Mutating an antibody Fv against a DUF6894 domain-containing protein

The site on this target, a DUF6894 domain-containing protein from Rhizobiaceae, mixes hydrophobic and charged side chains across helices, strands and loops. A binder has to cover the greasy surface without stripping water from polar groups and leaving them unpaired. Every structure here is modelled, and every binding outcome is a prediction from the modelled interface, not a measurement.

Target: MSRYYFDLRNGDGPLRDEHGIEIGTRSDIVHEVTKILVGLASDELPTTDRATISVKVRDEDGKVLSVSTLFFRHEWIDVR

Starting Fv: VH: EVQLVQSGAEVKKPGASVKVSCKASGYTFTDYYMHWVRQAPGQGLEWIGYINPRSGKTTYRRKFQGRVTMTADTSTSTVYMELSSLRSEDTAVYYCARWLTFYHVHAFAYWGQGTLVTVSS VL: DVQVTQSPSSLSASVGDRVTITCRSSQSPGPLLPPLDPSWYLHKPGKAPQLLIYEASTRASGVPDRFSGSGSGTDFTLTISSLQPEDFATYYCQQSQGGLRTFGQGTKVEIK

In silico complex, binder last:
Amino acid sequence: MSRYYFDLRNGDGPLRDEHGIEIGTRSDIVHEVTKILVGLASDELPTTDRATISVKVRDEDGKVLSVSTLFFRHEWIDVR
Amino acid sequence: EVQLVQSGAEVKKPGASVKVSCKASGYTFTDYYMHWVRQAPGQGLEWIGYINPRSGKTTYRRKFQGRVTMTADTSTSTVYMELSSLRSEDTAVYYCARWLTFYHVHAFAYWGQGTLVTVSS
Amino acid sequence: DVQVTQSPSSLSASVGDRVTITCRSSQSPGPLLPPLDPSWYLHKPGKAPQLLIYEASTRASGVPDRFSGSGSGTDFTLTISSLQPEDFATYYCQQSQGGLRTFGQGTKVEIK
Repeated sequence: MSRYYFDLRNGDGPLRDEHGIEIGTRSDIVHEVTKILVGLASDELPTTDRATISVKVRDEDGKVLSVSTLFFRHEWIDVR
Repeated sequence: EVQLVQSGAEVKKPGASVKVSCKASGYTFTDYYMHWVRQAPGQGLEWIGYINPRSGKTTYRRKFQGRVTMTADTSTSTVYMELSSLRSEDTAVYYCARWLTFYHVHAFAYWGQGTLVTVSS
Repeated sequence: DVQVTQSPSSLSASVGDRVTITCRSSQSPGPLLPPLDPSWYLHKPGKAPQLLIYEASTRASGVPDRFSGSGSGTDFTLTISSLQPEDFATYYCQQSQGGLRTFGQGTKVEIK
């Protein structure tokens, strides 16, 4: 078990995670990232037509382990 | 230390409005959503909605849509919840609450002390 | 809308008893949605609710190890392994789904 930090970046700018959570496996880190991306998209996307949400995972030493990005775009393509 | 300090108890008549405040300290106010939860006498906890203090975006439970308005004042680190067209069923203790983290843990770790709103004729 | 049902609504127990409270969602998360991952709260009259468990099974800071959480899918459990005098209170589970934050109706634990 080690502590990992999940820094977010969306349309409102960067948000640094100062709390972190204790996680035992890399698979569980990926699950946590997925929860953040899908959950935040579920809460935020109905109000936008374009969004980018990024999660950066840091360890206790400040080392960046991964960056994950979700991109959403809605576009009307009718001829009018 | 995260602290949420709410305004004092209110007594209102049916049809009036009430505005409850929640002053935050000990963290970056605009980095966290602020939620509101109430408990009527003899009832369980009921989530009302939240505000993102950075953008002003709000989400309300459907039951409260049209009667509740949440606002944030970033200069004073204070969130307000206004409930209009009050009924006797709105008598409750109203709490502001913040999640443990910005988003990845959906658990209310920090609570205000509660504000009793009494609606009586 | 998702409904969250706790069982039982109330129970009577003695100090030292093992207590089990369940939390059930009316809907499972879809394959693309996050797990429900409930949190559990203790609430006493005149005090703010206290977070006990988050992410289904993680104890909040300062919570005694007699409190444990388990479960998956739509069914979750809070267990108090040996009830103490300070544990007589009302317990709530809370889940997030579809942008909504839903509390169960509560379980009152009373002294026998």

HC and LC mark the binder's heavy and light chains, each numbered sequentially. The template is the best design so far. At first it is the starting Fv, which has no reliable pose on the target.

Once HC D31V and LC E55Y are made, the binder is predicted to grip about as tightly as the template. HC Val31 lies against target Leu15, and LC Tyr55 against target Lys35. These plausible nonpolar contacts bring no clear advantage, and neither mutation is kept.

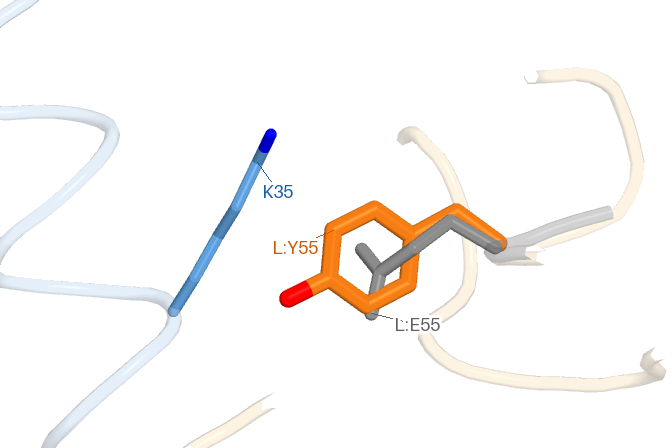
LC E55Y beside target Lys35, with the old binder laid onto the new pose, the old side chain gray, the new one orange and target residues blue. Dashes in these pictures mark polar contacts in a single prediction; a bond that most other predictions lack is treated as absent in the text.

HC H104Y with LC P35Y yields a looser predicted binder. Both put a large phenol ring into a loop, but the candidate cannot be placed reliably, so no contact explains the drop.

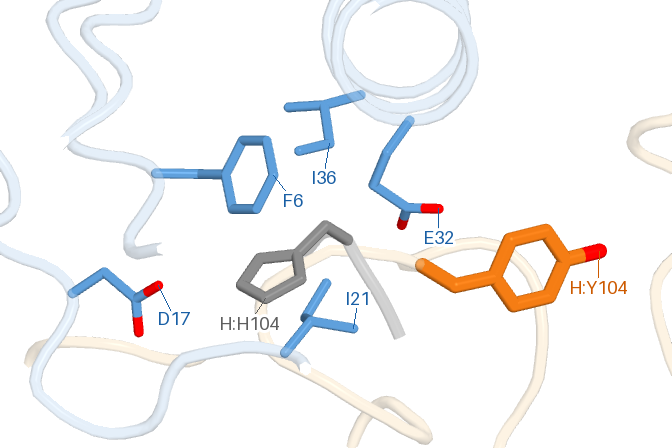
HC H104Y with target Phe6, Asp17, Ile21, Glu32 and Ile36.

Predicted engagement by the HC H104S, LC D37Y candidate is essentially unchanged. A smaller side chain in CDR-H3 and the loss of an acid in CDR-L1 leave the pose unresolved. The template stays.

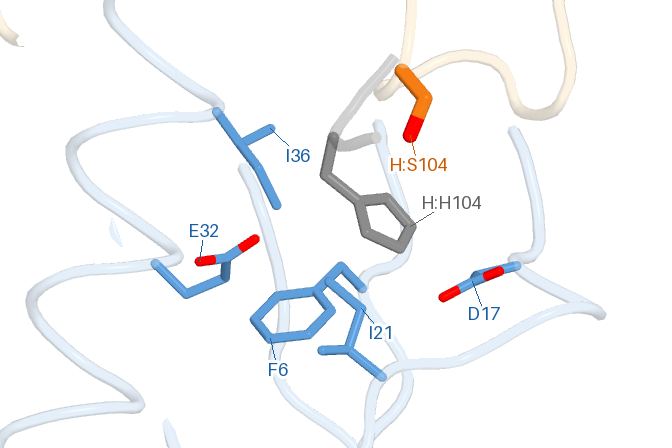
HC H104S with target Phe6, Asp17, Ile21, Glu32 and Ile36.

In the candidate with HC R54W, HC Y103V and LC G99Q, the computed hold is weaker. Charge, bulk and backbone freedom change together, and without a dependable pose I cannot separate their effects.

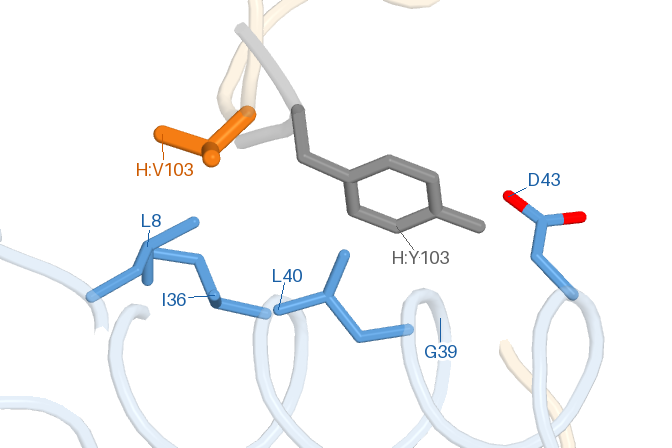
HC Y103V with target Leu8, Ile36, Gly39, Leu40 and Asp43.

Against the template, HC R54N with LC P34N is predicted to make a poorer binder. Neutral amides replace a positive charge and a rigid ring, but the placement is too uncertain to suggest a cause.

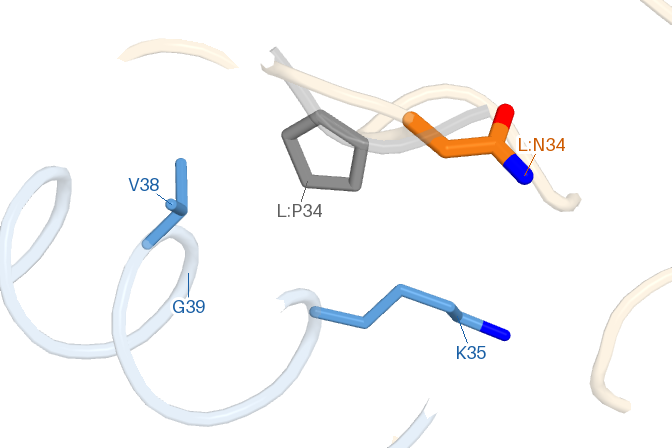
LC P34N with target Lys35, Val38 and Gly39.

My expectation is that HC F102E with HC H104F weakens binding. CDR-H3 gains an acid and has its phenyl ring two positions further along. Again there are no trustworthy contacts to interpret.

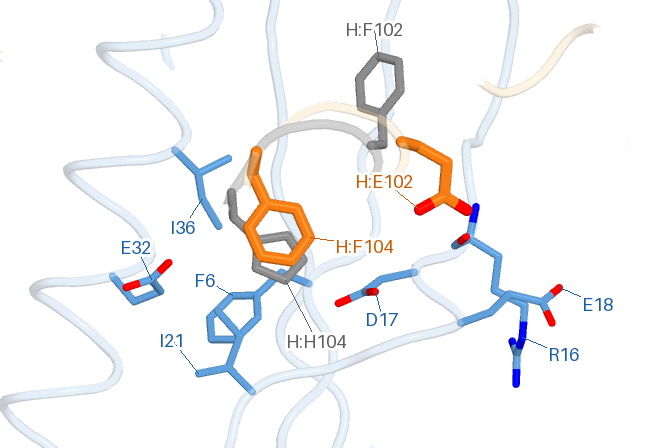
HC F102E and H104F with target residues including Phe6, Arg16, Asp17 and Ile36.

Once HC R54I, HC H104N and LC P34Y are made, the modelled grip is looser. The mutations remove a charge from CDR-H2, shrink a CDR-H3 side chain and add an aromatic ring to CDR-L1, without settling the pose.

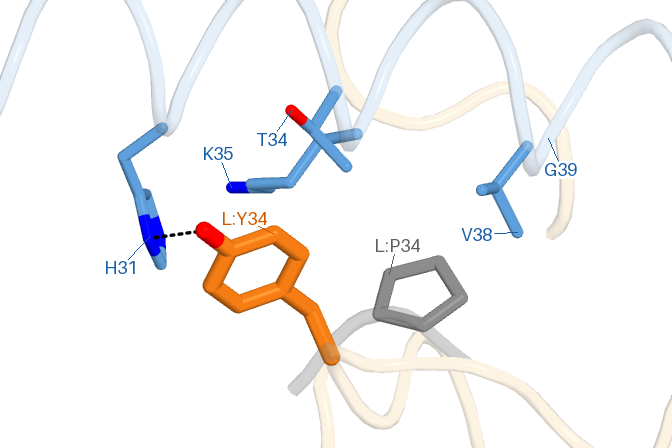
LC P34Y with target His31, Thr34, Lys35, Val38 and Gly39.

LC P35E with LC R101Y yields a looser predicted binder. Both make the Fv more negative, which may suit an acid-rich site poorly, though no reliable pose supports that reading. The starting Fv remains the template.

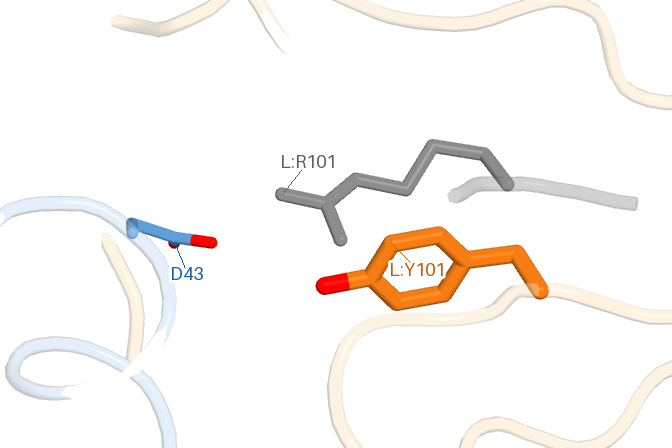
LC R101Y with target Asp43.

Predicted engagement strengthens with HC Y33R and HC S55N. The complex now has a defined pose, in which HC Arg33 grazes target Asp43 and Glu44 while HC Asn55 hydrogen-bonds to target Asp12. A cation and an amide donor plausibly complement these carboxylates, although neither mutation is tested alone. Both enter the template.

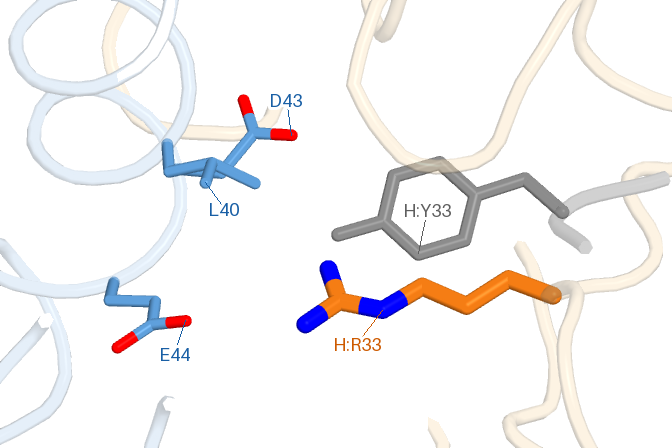
HC Y33R with target Leu40, Asp43 and Glu44.

In the HC W99R, LC R101N candidate, the computed hold is weaker. In the template, HC Trp99 brushes target Asp43 and LC Arg101 forms a salt bridge with it, whereas neither replacement keeps a steady target contact. Packing on target Arg16 and Gly39 also disappears, as does the backbone hydrogen bond between LC Gly99 and target Ser42. The new arginine apparently cannot stand in for the old one.

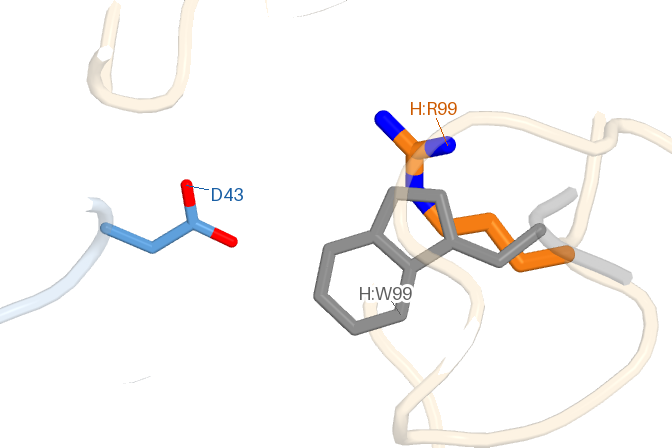
HC W99R with target Asp43.

Against the template, HC D31V with LC R101N is predicted to leave binding about the same. HC Val31 rests on target Leu15, as the aspartate does. The LC bridge to target Asp43 is lost, along with CDR-H3 contacts to target Arg16 and Asp17. In exchange, HC Arg33 pairs with target Asp12, HC Arg54 meets target Leu15, and HC His104 hydrogen-bonds to target Glu32. These gains may offset the losses. The template stays.

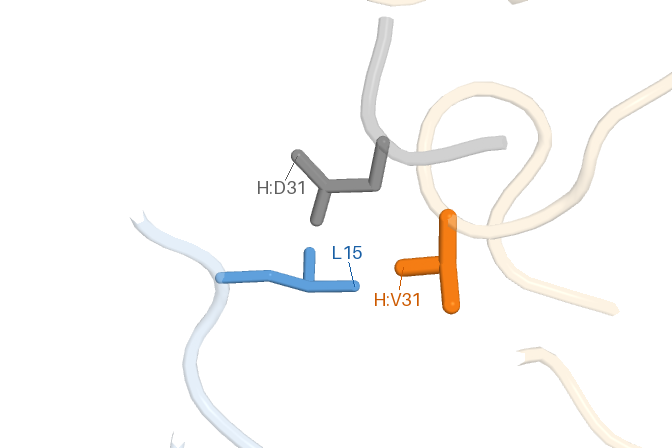
HC D31V with target Leu15.

I expect HC R33H with LC L36E to weaken binding greatly. The candidate loses its defined pose. Histidine is shorter than HC Arg33 and mostly neutral, so it probably serves target Asp43 and Glu44 poorly. Glutamate puts a charge where LC Leu36 lies against target Lys35 and Val38. Either could be responsible.

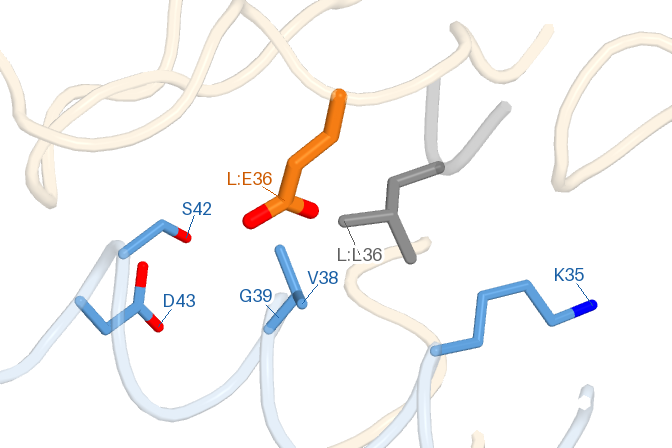
LC L36E, with the candidate laid onto the earlier pose, beside target Lys35, Val38, Gly39, Ser42 and Asp43.

Once HC F102V and HC V105L are made, the predicted grip roughly matches the template's. HC Val102 keeps the phenylalanine's contacts with target Leu8 and Leu15 but gives up Arg16 and Asp17. The longer HC Leu105 reaches target Leu40 and Asp43 instead of Gly39. Target Asp12 switches partners from HC Asn55 to HC Arg33. The trades seem to balance, and the candidate is set aside.

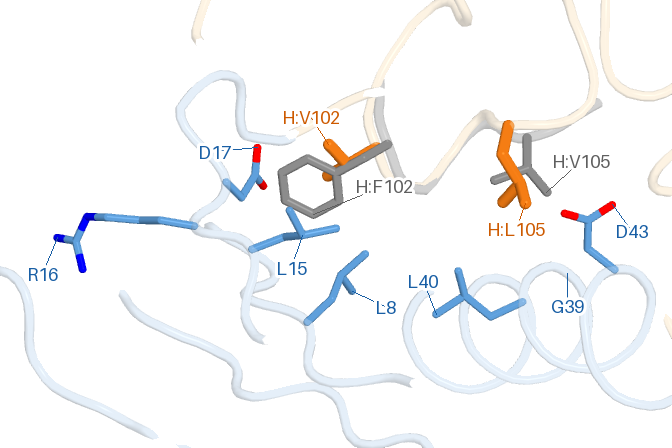
HC F102V and V105L with target residues including Leu8, Leu15, Leu40 and Asp43.

HC F102P, HC V105L and LC T58K together yield a tighter predicted binder. Of the phenylalanine's contacts, HC Pro102 retains only target Leu15, but it may stiffen the loop. HC Leu105 adds target Leu40 to the valine's contact with Gly39. LC Lys58 replaces a threonine with no lasting contact and sits near target Lys35, a like-charge approach that does not explain a gain. Elsewhere, HC Arg33 takes over target Asp12 from HC Arg54 and Asn55, and HC Arg54 hydrogen-bonds to the backbone of target Pro14. The credit cannot be divided, and all three mutations join the template.

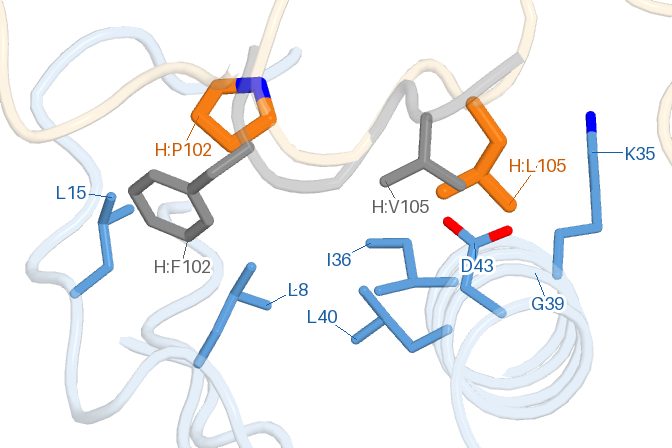
HC F102P and V105L with target residues including Leu8, Leu15, Gly39 and Leu40.

Predicted engagement falls sharply with HC R33Y, LC E55I and LC R101H. Each removes a salt-bridging side chain: HC Arg33 pairs with target Asp12 and Asp43, LC Glu55 with target Lys35, and LC Arg101 with target Asp43. No reliable pose survives, which suggests that these charges collectively orient the Fv.

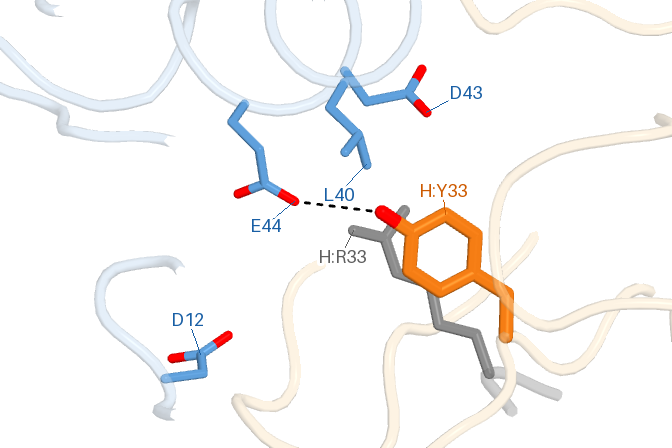
HC R33Y with target Asp12, Leu40, Asp43 and Glu44.

In the LC G30L, LC P35I candidate, the computed hold is weaker. Neither position touches the target consistently, before or after, but replacing glycine and proline probably reshapes CDR-L1. LC Pro34 gains packing on target Lys35 and Val38, and LC Leu36 on target Lys35. Meanwhile LC Leu33 leaves target Ala41 and Ser42, and LC Gly99 loses its backbone bond to that serine.

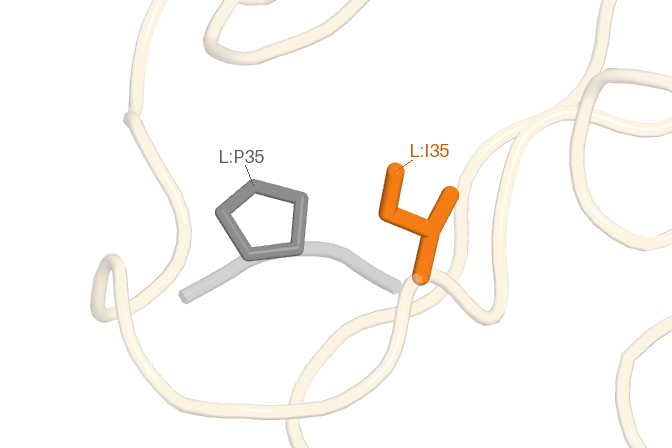
LC P35I, with the old binder laid onto the new pose and no target residue near enough to draw.

Against the template, HC P102A with LC R101K is predicted to make a much poorer binder. HC Ala102 only skims target Leu8, Leu15 and Leu40, where proline sits against Leu15. LC Lys101 preserves the bridge to target Asp43, yet LC Leu33 loses target Ala41 and Ser42. Lost loop rigidity or altered bridge geometry could contribute, but the contacts hardly account for so large a drop.

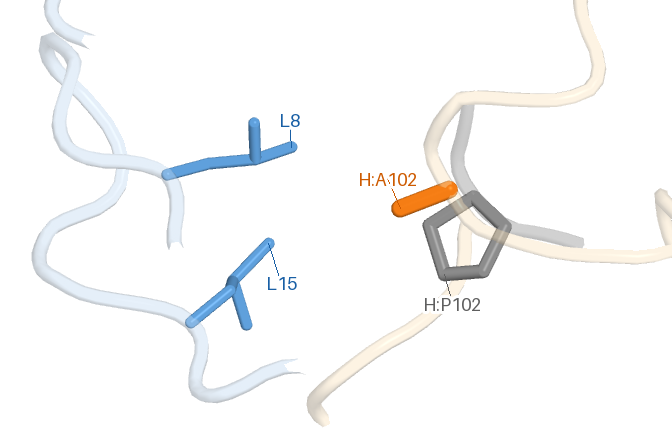
HC P102A with target Leu8 and Leu15.

My expectation is that HC W99I with LC Q97Y strengthens binding. HC position 99 has no steady target contact with either side chain, and LC Tyr97 gives up the glutamine's faint touch on target Ser42. The benefit therefore looks indirect, perhaps through repacking of the loops: HC Asn55 regains its hydrogen bond to target Asp12, and HC His106 settles against target Gly39. Both mutations are kept.

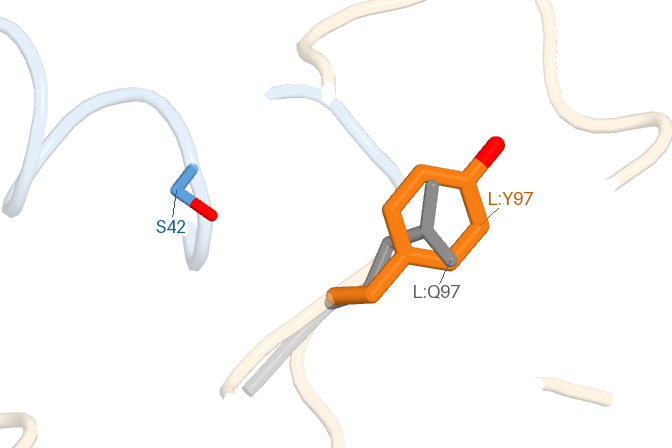
LC Q97Y with target Ser42.

The best design overall carries HC Y33R, S55N, W99I, F102P and V105L with LC T58K and Q97Y. It has a confidently modelled interface and is predicted to bind far better than the starting Fv.

Final Fv: VH: EVQLVQSGAEVKKPGASVKVSCKASGYTFTDYRMHWVRQAPGQGLEWIGYINPRNGKTTYRRKFQGRVTMTADTSTSTVYMELSSLRSEDTAVYYCARILTPYHLHAFAYWGQGTLVTVSS VL: DVQVTQSPSSLSASVGDRVTITCRSSQSPGPLLPPLDPSWYLHKPGKAPQLLIYEASKRASGVPDRFSGSGSGTDFTLTISSLQPEDFATYYCQQSYGGLRTFGQGTKVEIK

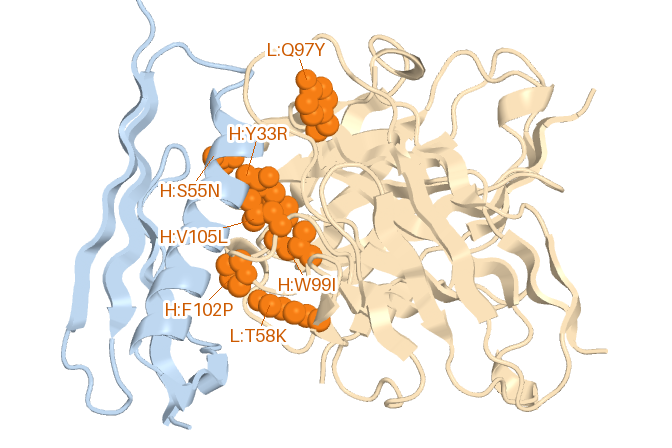
The whole final complex, with the target pale blue, the binder pale orange and side chains that differ from the start as orange spheres.

The predictions favor a binder that answers this target's charges. Arginines at HC 33 and LC 101 pair with target Asp43, while HC Arg33, Asn52 and Asn55 surround target Asp12. LC Glu55 and Lys58 bridge to target Lys35 and Glu32 respectively, although each also lies near a like charge.

The favored design covers the hydrophobic surface mainly with CDR-H3. HC Tyr103 lies against target Phe6, Leu8, Ile21 and Ile36 and hydrogen-bonds to Asp17. A compact, rigid proline at HC 102 meets target Leu15, and leucine at HC 105 reaches target Leu40. LC Leu32, Leu33 and Leu36 cover the target helix around Ala41, Ser42 and Leu45, supported by the backbone bond from LC Gly99.

Since every candidate combines mutations, the warnings are inferences. The predictions disfavor removing several salt bridges together, replacing HC Arg33, putting an acid at LC 36 or arginine at HC 99, and adding bulk at LC Gly30 and Pro35. They also disfavor alanine at HC 102 combined with lysine at LC 101, even though that pair conserves the charge.